The target is the pyrimidine/purine nucleoside phosphorylase from Synergistales.

Target sequence: MSRTIYTAEGERKTLGVMFPGDYEFGTGDREVMEMVAGRTEVLLPGSDAWQTFGPGDTFGIPADSSFKLRVSELMEYVCSYYRD

Starting nanobody, numbered sequentially along the chain: EVQLLESGGGLVQAGDSLRLSCAASGRTDGLVSDGWFRQAPGKEREFVAAINWINGSTYYADSVKGRFTISRDNAKNTVYLQMNSLKPEDTAIYYCAAAEAFTVTGYKKPEGYTYWGQGTQVTVSS

In silico complex, binder last:
């Protein structure tokens, strides 16, 4: 569940929640995820290991790529999209 | 595949200033954080400063607050450490680090960073 917003500078952001579960997303533009609440493990492109993220944490995903999540506590997030 | 190259180290006298640079190259489009660590002879590598370059937040070890400033030039993929009012106890090899993640629990720890430079020596004589 999410909503798309644009900042005063025209930056695209998605605000949303993910319920506990396993997810896989692809990226077009480069994305940055900022965690507001919850707990998830994430497998980032180029990594062999799942990393744990919680409130206040940030992770980046390259353009034209993908990533996987294992959400263990309902996750609230801000996703920012960048055209490089 | 990310390469970090430090520069700017050297021998200076107490009270002097020095600016370290760390240029990133290679597969850099996933990076979100940079850090500086240092290691003096016979000591463990210690946290000096970090920057979350998505929101611009900066963080410092207590021993360097007010004297050191971390900054980043996004166009050049380069992070800087401005070191003012240098003291002999600042003598160490300084390492830059980078990661695709910034964590509240990990930014002070070497384990919170994926990529490391080779280090540059800073020597402060009394």
């Amino acid at each position: 569940m999410s909503r798309t917003i644009y900042t005063a500078e025209g930056e695209r952001k998605t605000l949303g929640v993910m319920f506990p579960g396993d997810y896989e997303f692809g990226t077009g533009d480069r994305e940055v995820m900022e965690m507001v609440a919850g707990r998830t493990e994430v497998l980032l492109p180029g990594s062999d290991a799942w990393q744990t993220f919680g409130p206040g944490d940030t992770f980046g995903i390259p353009a034209d790529s993908s990533f996987k999540l294992r959400v263990s506590e309902l996750m609230e997030y801000v996703c920012s999209y960048y055209r490089d | 595949e990310v390469q970090l190259l430090e520069s700017g180290g050297g021998l200076v006298q107490a009270g002097d200033s020095l600016r370290l640079s760390c240029a990133a190259s290679g597969r850099t489009d996933g990076l979100v954080s940079d850090g500086w660590f240092r290691q003096a002879p016979g000591k463990e590598r210690e946290f000096v400063a970090a920057i979350n370059w998505i929101n611009g937040s900066t963080y410092y070890a207590d021993s360097v607050k007010g004297r050191f400033t971390i900054s980043r030039d996004n166009a050049k993929n380069t992070v800087y450490l401005q070191m003012n009012s240098l003291k002999p106890e600042d003598t160490a090899i300084y390492y830059c680090a980078a990661a695709e993640a910034f964590t509240v629990t990990g930014y002070k720890k070497p384990e919170g960073y994926t990529y490391w430079g080779q280090g540059t020596q800073v020597t402060v004589s009394s």

All structures and binding outcomes described here are computed predictions, and none has been measured experimentally.

The first step combines D29T, E100D and T103V. In the starting binder, Asp29 of CDR1 rests against target Pro62, while in CDR3 Glu100 shares a backbone hydrogen bond with target Gly60 and Thr103 touches target Phe53 and Asp57. The predicted effect on binding is unfavorable, and the starting design remains the current lead. The variant cannot be placed reliably on the target, and no single replacement can be blamed.

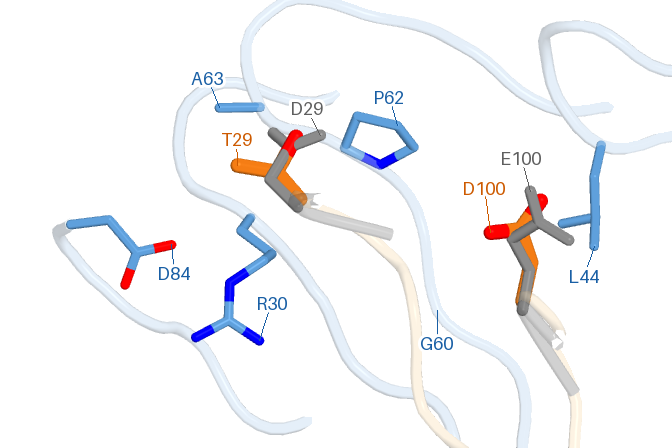
E100D and D29T near target Gly60, Pro62 and Ala63, with old side chains gray, new ones orange and target residues blue. Each close-up shows one of several predicted models, with close polar atoms joined by dashes; some don't hold up in repeat predictions, and the text doesn't count them.

F102P and T103I alter Phe102, whose backbone pairs with that of target Thr58, and Thr103, which meets target Phe53 and Asp57. Bearing both CDR3 replacements, the binder is predicted to bind less strongly, and they are discarded. No dependable pose emerges. Proline lacks an amide hydrogen and may disrupt pairing with the target strand, although the bulkier isoleucine could also contribute.

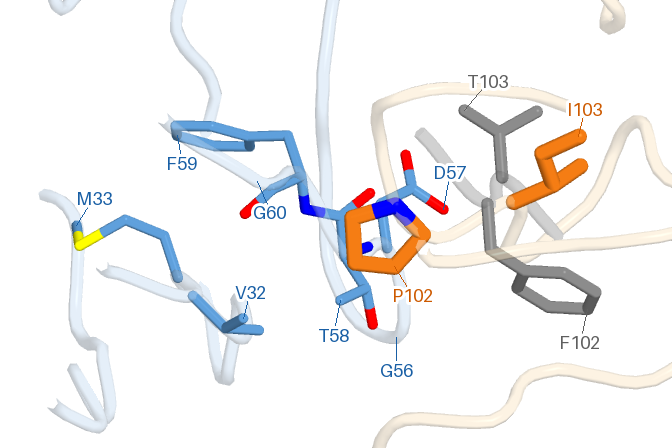
F102P and T103I, laid onto the earlier design's pose, beside target Asp57, Thr58 and Phe59.

E100Q changes only the glutamate whose backbone bonds to target Gly60. With this replacement the complex is expected to form more readily, and the variant becomes the current lead. Gln100 keeps the backbone pairing and adds a hydrogen bond to the backbone of target Pro45. Its neutral amide can donate to a carbonyl oxygen, as a carboxylate cannot, which probably suits this site.

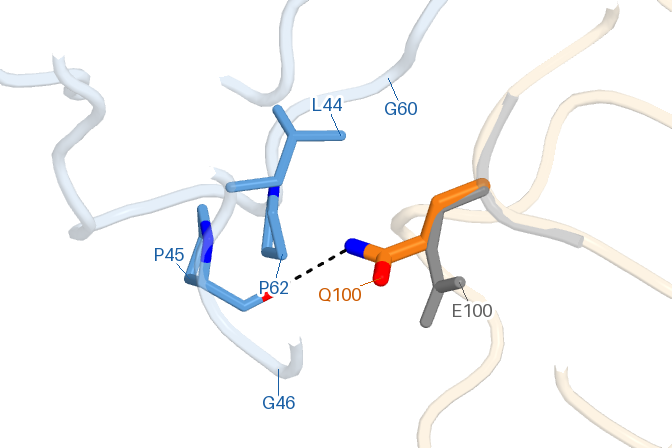
E100Q beside target Leu44, Pro45 and Gly60.

D29I puts a branched hydrocarbon in place of the aspartate lying against target Pro62. The computed effect on binding is unfavorable, so Asp29 stays. The variant's placement is uncertain, but the result suggests that this position needs more than nonpolar contact with the proline ring.

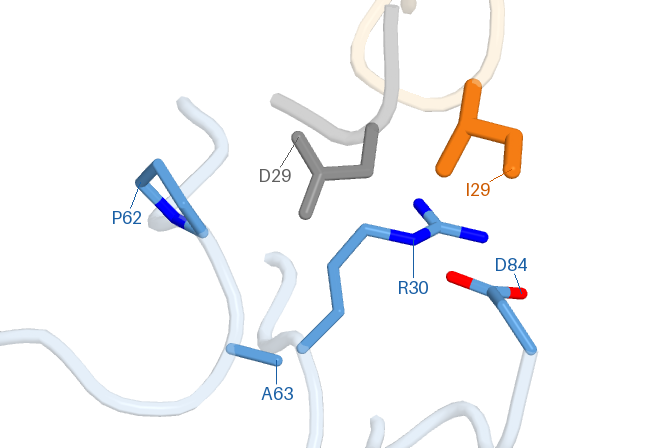
D29I among target Arg30, Pro62, Ala63 and Asp84.

V104R replaces a CDR3 valine that touches target Gly56 and bonds through its backbone to target Asp57. Carrying arginine, the binder has about the same predicted affinity, and the current lead is kept. The Asp57 bond survives, while the Gly56 contact and a hydrogen bond from binder Asn52 to target Thr58 disappear. The position may be tolerant because its bond uses the main chain.

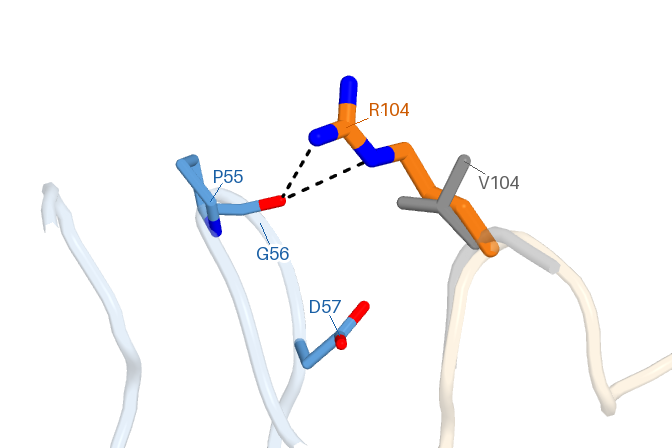
V104R beside target Pro55, Gly56 and Asp57.

A101D changes the CDR3 alanine that sits against target Phe53 and Phe59. The modelled complex forms far less readily, and alanine is retained. There is no trustworthy pose to inspect, but a carboxylate pressed against these aromatic rings would likely have to shed water without finding a polar partner in return.

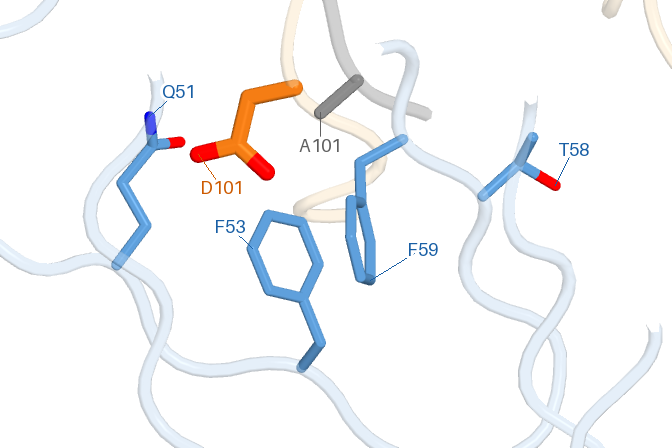
A101D, laid onto the earlier design's pose, next to target Phe53 and Phe59.

The next step joins V104R with N55D in CDR2 and T114M in CDR3. Binder Val104 meets target Gly56 and Asp57, Asn55 grazes target Glu34, and Thr114 has no stable partner. Their combined effect on predicted binding is favorable, and all three are carried forward. Met114 now lies against target Ser47, Arg104 keeps the backbone bond, and Asp55 makes no lasting contact; binder Val32, Asn52 and Ile54 loosen their hold on target Thr58. Since V104R alone is about neutral, methionine's longer reach is a plausible cause, though it is not isolated.

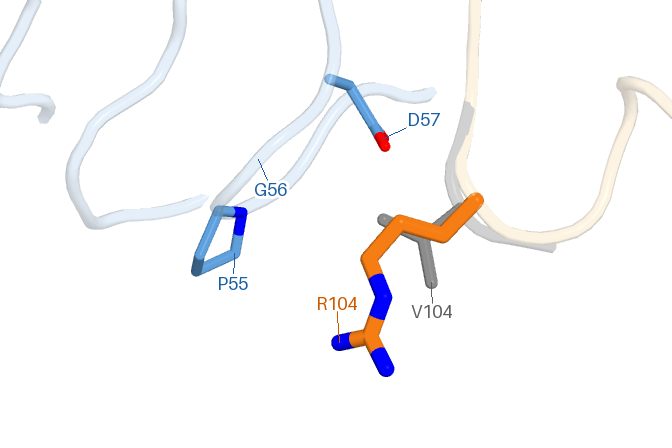
V104R next to target Pro55, Gly56 and Asp57.

Q100D, R104L and M114A all fall in CDR3. In the current lead, Gln100 bonds to the backbone of target Pro45 and Gly60, the Arg104 backbone bonds to target Asp57, and Met114 touches target Ser47. Bearing these replacements, the binder is expected to bind less strongly, and none is kept. Asp100 retains the main-chain pairing and leans on target Leu44, but the side-chain hydrogen bonds are gone. Leu104 preserves the Asp57 bond, Ala114 falls short of the target, and binder Ile54 regains target Thr58. The losses at positions 100 and 114 seem the likelier causes.

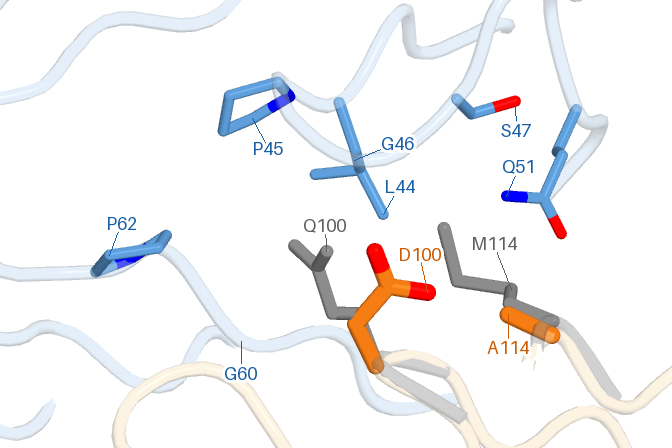
Q100D and M114A near target Leu44, Pro45, Ser47 and Gly60.

Q100E restores the original glutamate where glutamine bonds to the backbone of target Pro45 and Gly60. The complex is then predicted to form far less readily, and Gln100 stays. The variant has no well-defined position on the target. Because the two side chains are nearly the same size, the result points to the value of a neutral hydrogen bond donor here.

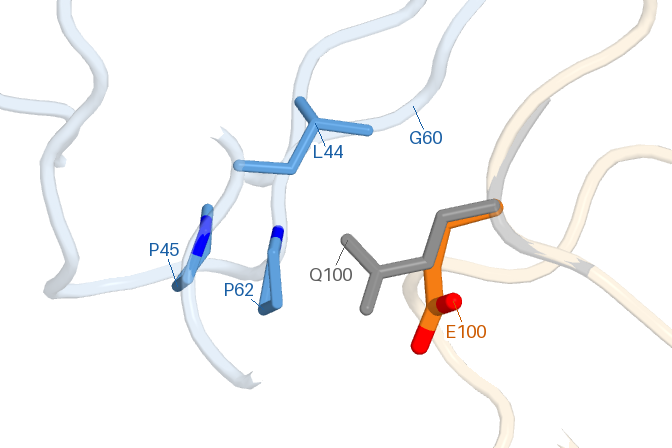
Q100E near target Leu44, Pro45, Gly60 and Pro62.

D29L, V32P and A101P come together. Binder Asp29 now bonds through its backbone to target Arg30, rests on target Pro62 and bonds to the backbone of target Ala63. Binder Val32, also in CDR1, brushes target Val32 and the stretch from Thr58 to Gly60, and binder Ala101 meets target Phe53. The computed effect on binding is strongly unfavorable, and the set is dropped. No reliable pose shows why. Leucine cannot reproduce the Ala63 bond, and either proline could distort its loop.

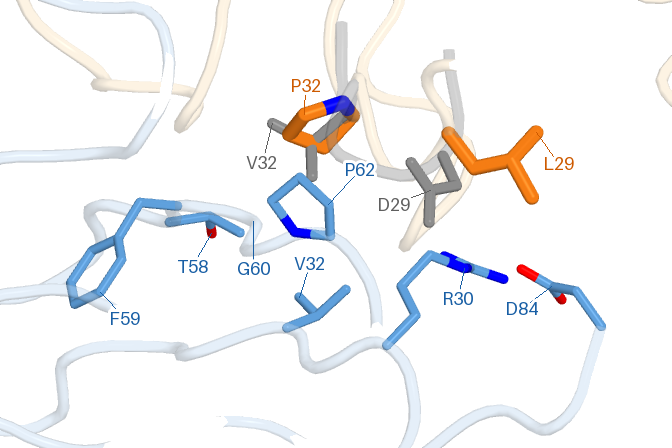
D29L and V32P, laid onto the earlier design's pose, near target Arg30, Val32, Phe59 and Pro62.

V32T, I54L and A101S touch all three CDRs. Binder Val32 lightly meets target Val32 and the strand around Phe59, binder Ile54 lies on target Val32, and binder Ala101 lies on target Phe53. With these replacements the binder is predicted to bind much less strongly, so the current lead stands. The new contacts cannot be assigned. Hydroxyl groups at positions 32 and 101 may be costly on a largely nonpolar surface, although leucine's different branching could matter too.

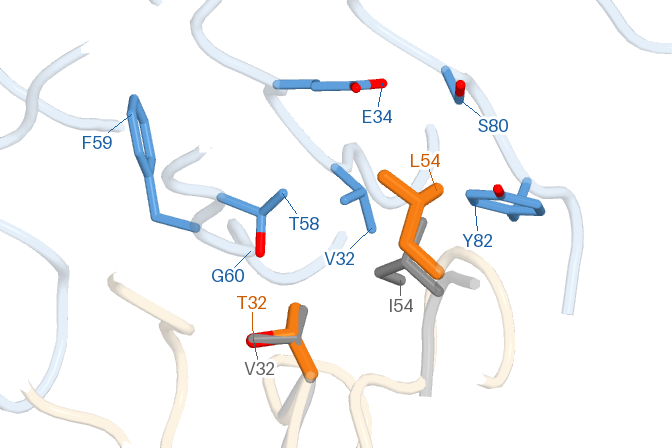
I54L and V32T beside target Val32, Glu34, Thr58 and Phe59.

V32Q and F102L replace the same lightly engaged valine and the phenylalanine whose backbone pairs with target Thr58. The complex is expected to form far less readily, and both are rejected. The variant finds no clear placement. Leucine can still make backbone hydrogen bonds, so the cause may be the longer, polar glutamine or a role for the aromatic ring in supporting CDR3.

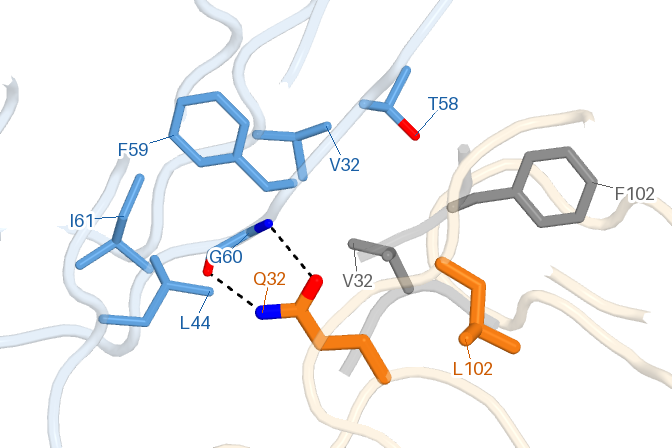
V32Q and F102L near target Val32, Thr58, Phe59 and Gly60.

G30W replaces a CDR1 glycine that skims target Arg30, Gly60, Ile61 and Pro62. Its modelled effect on binding is strongly unfavorable, and glycine is kept. Trp30 settles against target Pro62, while binder Gln100 and Ala101 gain contact with target Leu44 and Phe59, respectively. However, binder Asp29 loses target Pro62 and Ala63, and Gln100 loses its bond to target Pro45. The large indole appears to displace Asp29, at a cost that the added packing does not repay.

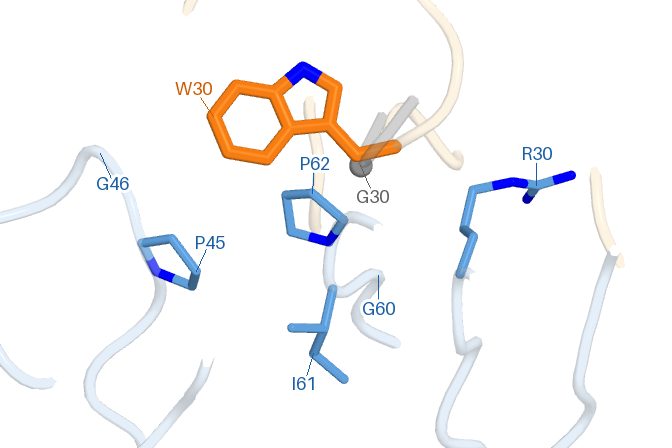
G30W among target Arg30, Gly60, Ile61 and Pro62.

W53L changes a CDR2 tryptophan that has no persistent contact with the target. Bearing leucine, the binder is predicted to bind more strongly, and it becomes the current lead. Leu53 makes no lasting contact either, and binder Gln100 loses its bond to target Pro45, so that bond seems dispensable. The contacts do not explain the gain.

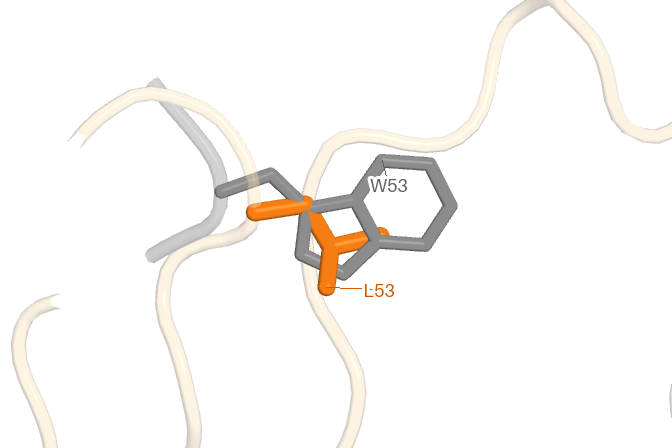
W53L, with no target residue close enough to be drawn.

M114N replaces the methionine resting against target Ser47. The computed complex forms less readily, and Met114 stays. Asn114 has no stable partner. Elsewhere, the Gln100 side chain shifts its bond from target Gly60 to Pro45, and binder Ala101 picks up target Phe59. Threonine, alanine and asparagine all fail to hold Ser47, which suggests that a long, flexible side chain is needed to reach this target loop.

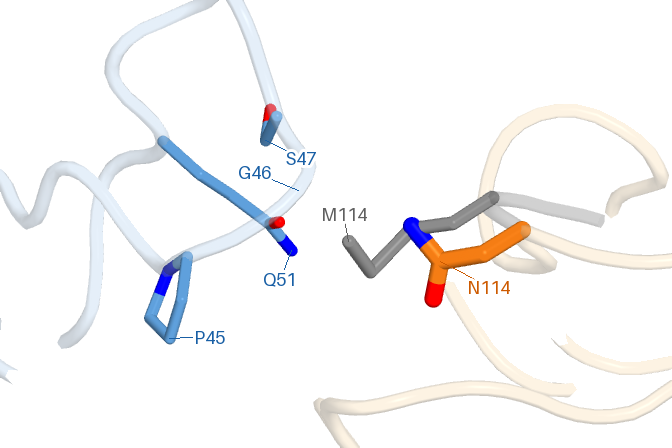
M114N near target Pro45, Gly46, Ser47 and Gln51.

F102E and Y115K alter two CDR3 aromatics: Phe102, paired by its backbone with target Thr58, and Tyr115, which grazes target Pro45 and Gly46. The predicted effect on binding is strongly unfavorable, and neither is adopted. The bound arrangement is uncertain. Exchanging rings for charged groups may unsettle the loop. Every variant lacking Phe102 fares worse, though each also carries another replacement.

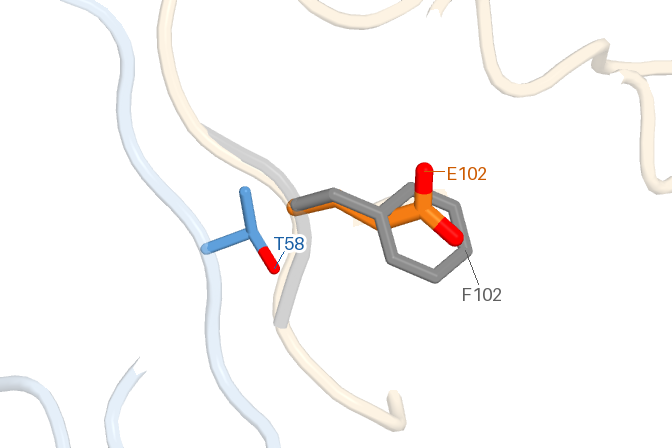
F102E beside target Thr58.

N52R in CDR2 and A99S in CDR3 replace residues that have no consistent target contact in the current lead. Bearing both, the binder is expected to bind more strongly, and the pair is carried forward. Arg52 forms a salt bridge with target Glu34, while Ser99 remains without a partner. Binder Val32 closes against target Val32, and binder Asp29 gives up its backbone bond to target Arg30. The new charge pair is the most plausible reason, although an indirect contribution from serine cannot be excluded.

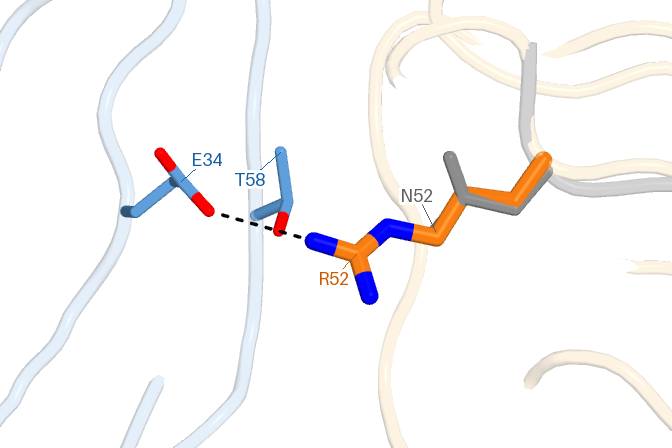
N52R beside target Glu34 and Thr58.

D29Y, G30Y and I54Y introduce tyrosines into CDR1 and CDR2. Binder Asp29 lies against target Arg30 and Pro62, bonds to the backbone of target Ala63 and sits near the like charge of target Asp84. Binder Gly30 skims target Gly60 to Pro62, and binder Ile54 touches target Glu34. The complex is predicted to form far less readily, and the current lead is unchanged. No credible pose results. Crowding in CDR1 would agree with the outcome of G30W, but the three effects cannot be separated.

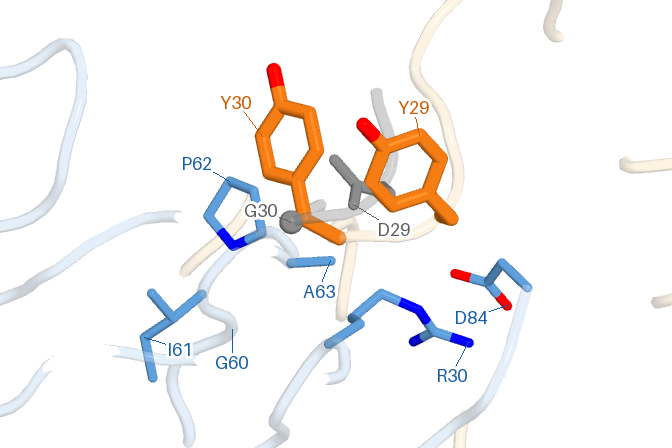
D29Y and G30Y among target Arg30, Pro62, Ala63 and Asp84.

The best design overall carries N52R, W53L, N55D, A99S, E100Q, V104R and T114M. Its predicted binding is far better than that of the starting nanobody, and its interface is modelled with moderate confidence.

Final sequence: EVQLLESGGGLVQAGDSLRLSCAASGRTDGLVSDGWFRQAPGKEREFVAAIRLIDGSTYYADSVKGRFTISRDNAKNTVYLQMNSLKPEDTAIYYCAASQAFTRTGYKKPEGYMYWGQGTQVTVSS

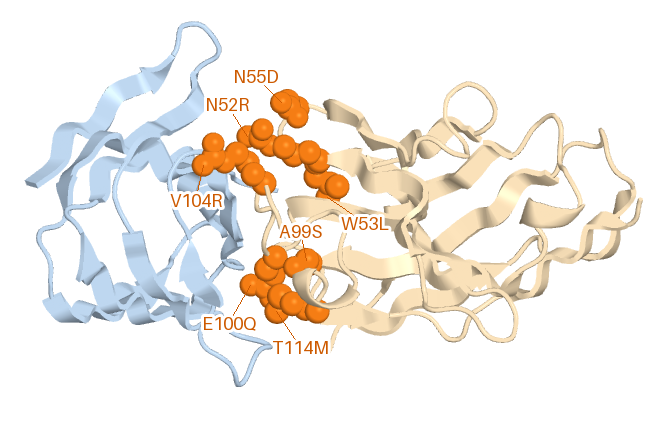
The whole final complex, with the target pale blue, the binder pale orange and side chains that differ from the start as orange spheres.

The predictions favor a binder whose CDR3 runs along the target strand from Asp57 to Gly60, held by backbone hydrogen bonds from binder positions 100, 102 and 104. Position 100 does best with glutamine, a neutral donor to the target backbone, whereas position 104 accepts valine or arginine. The favored designs keep a small, nonpolar Ala101 and the neighboring Thr103 against target Phe53, with an aromatic Phe102 between them, although positions 102 and 103 are never varied alone.

Around this core, the predictions favor Asp29 and a compact Gly30 beside target Pro62, and the aliphatic binder residues Val32 and Ile54 over target Val32 and Glu34. A long methionine at position 114 reaches target Ser47, and a positive charge at position 52 appears to suit target Glu34. Leucine is preferred to tryptophan at position 53, for no evident reason. The replacements most clearly disfavored are acids at positions 100 and 101, bulk at position 30, a hydrophobic residue at position 29 and a short polar one at position 114. Prolines in the contacting loops and polar residues at position 32 also look best avoided, though that evidence comes only from combined replacements.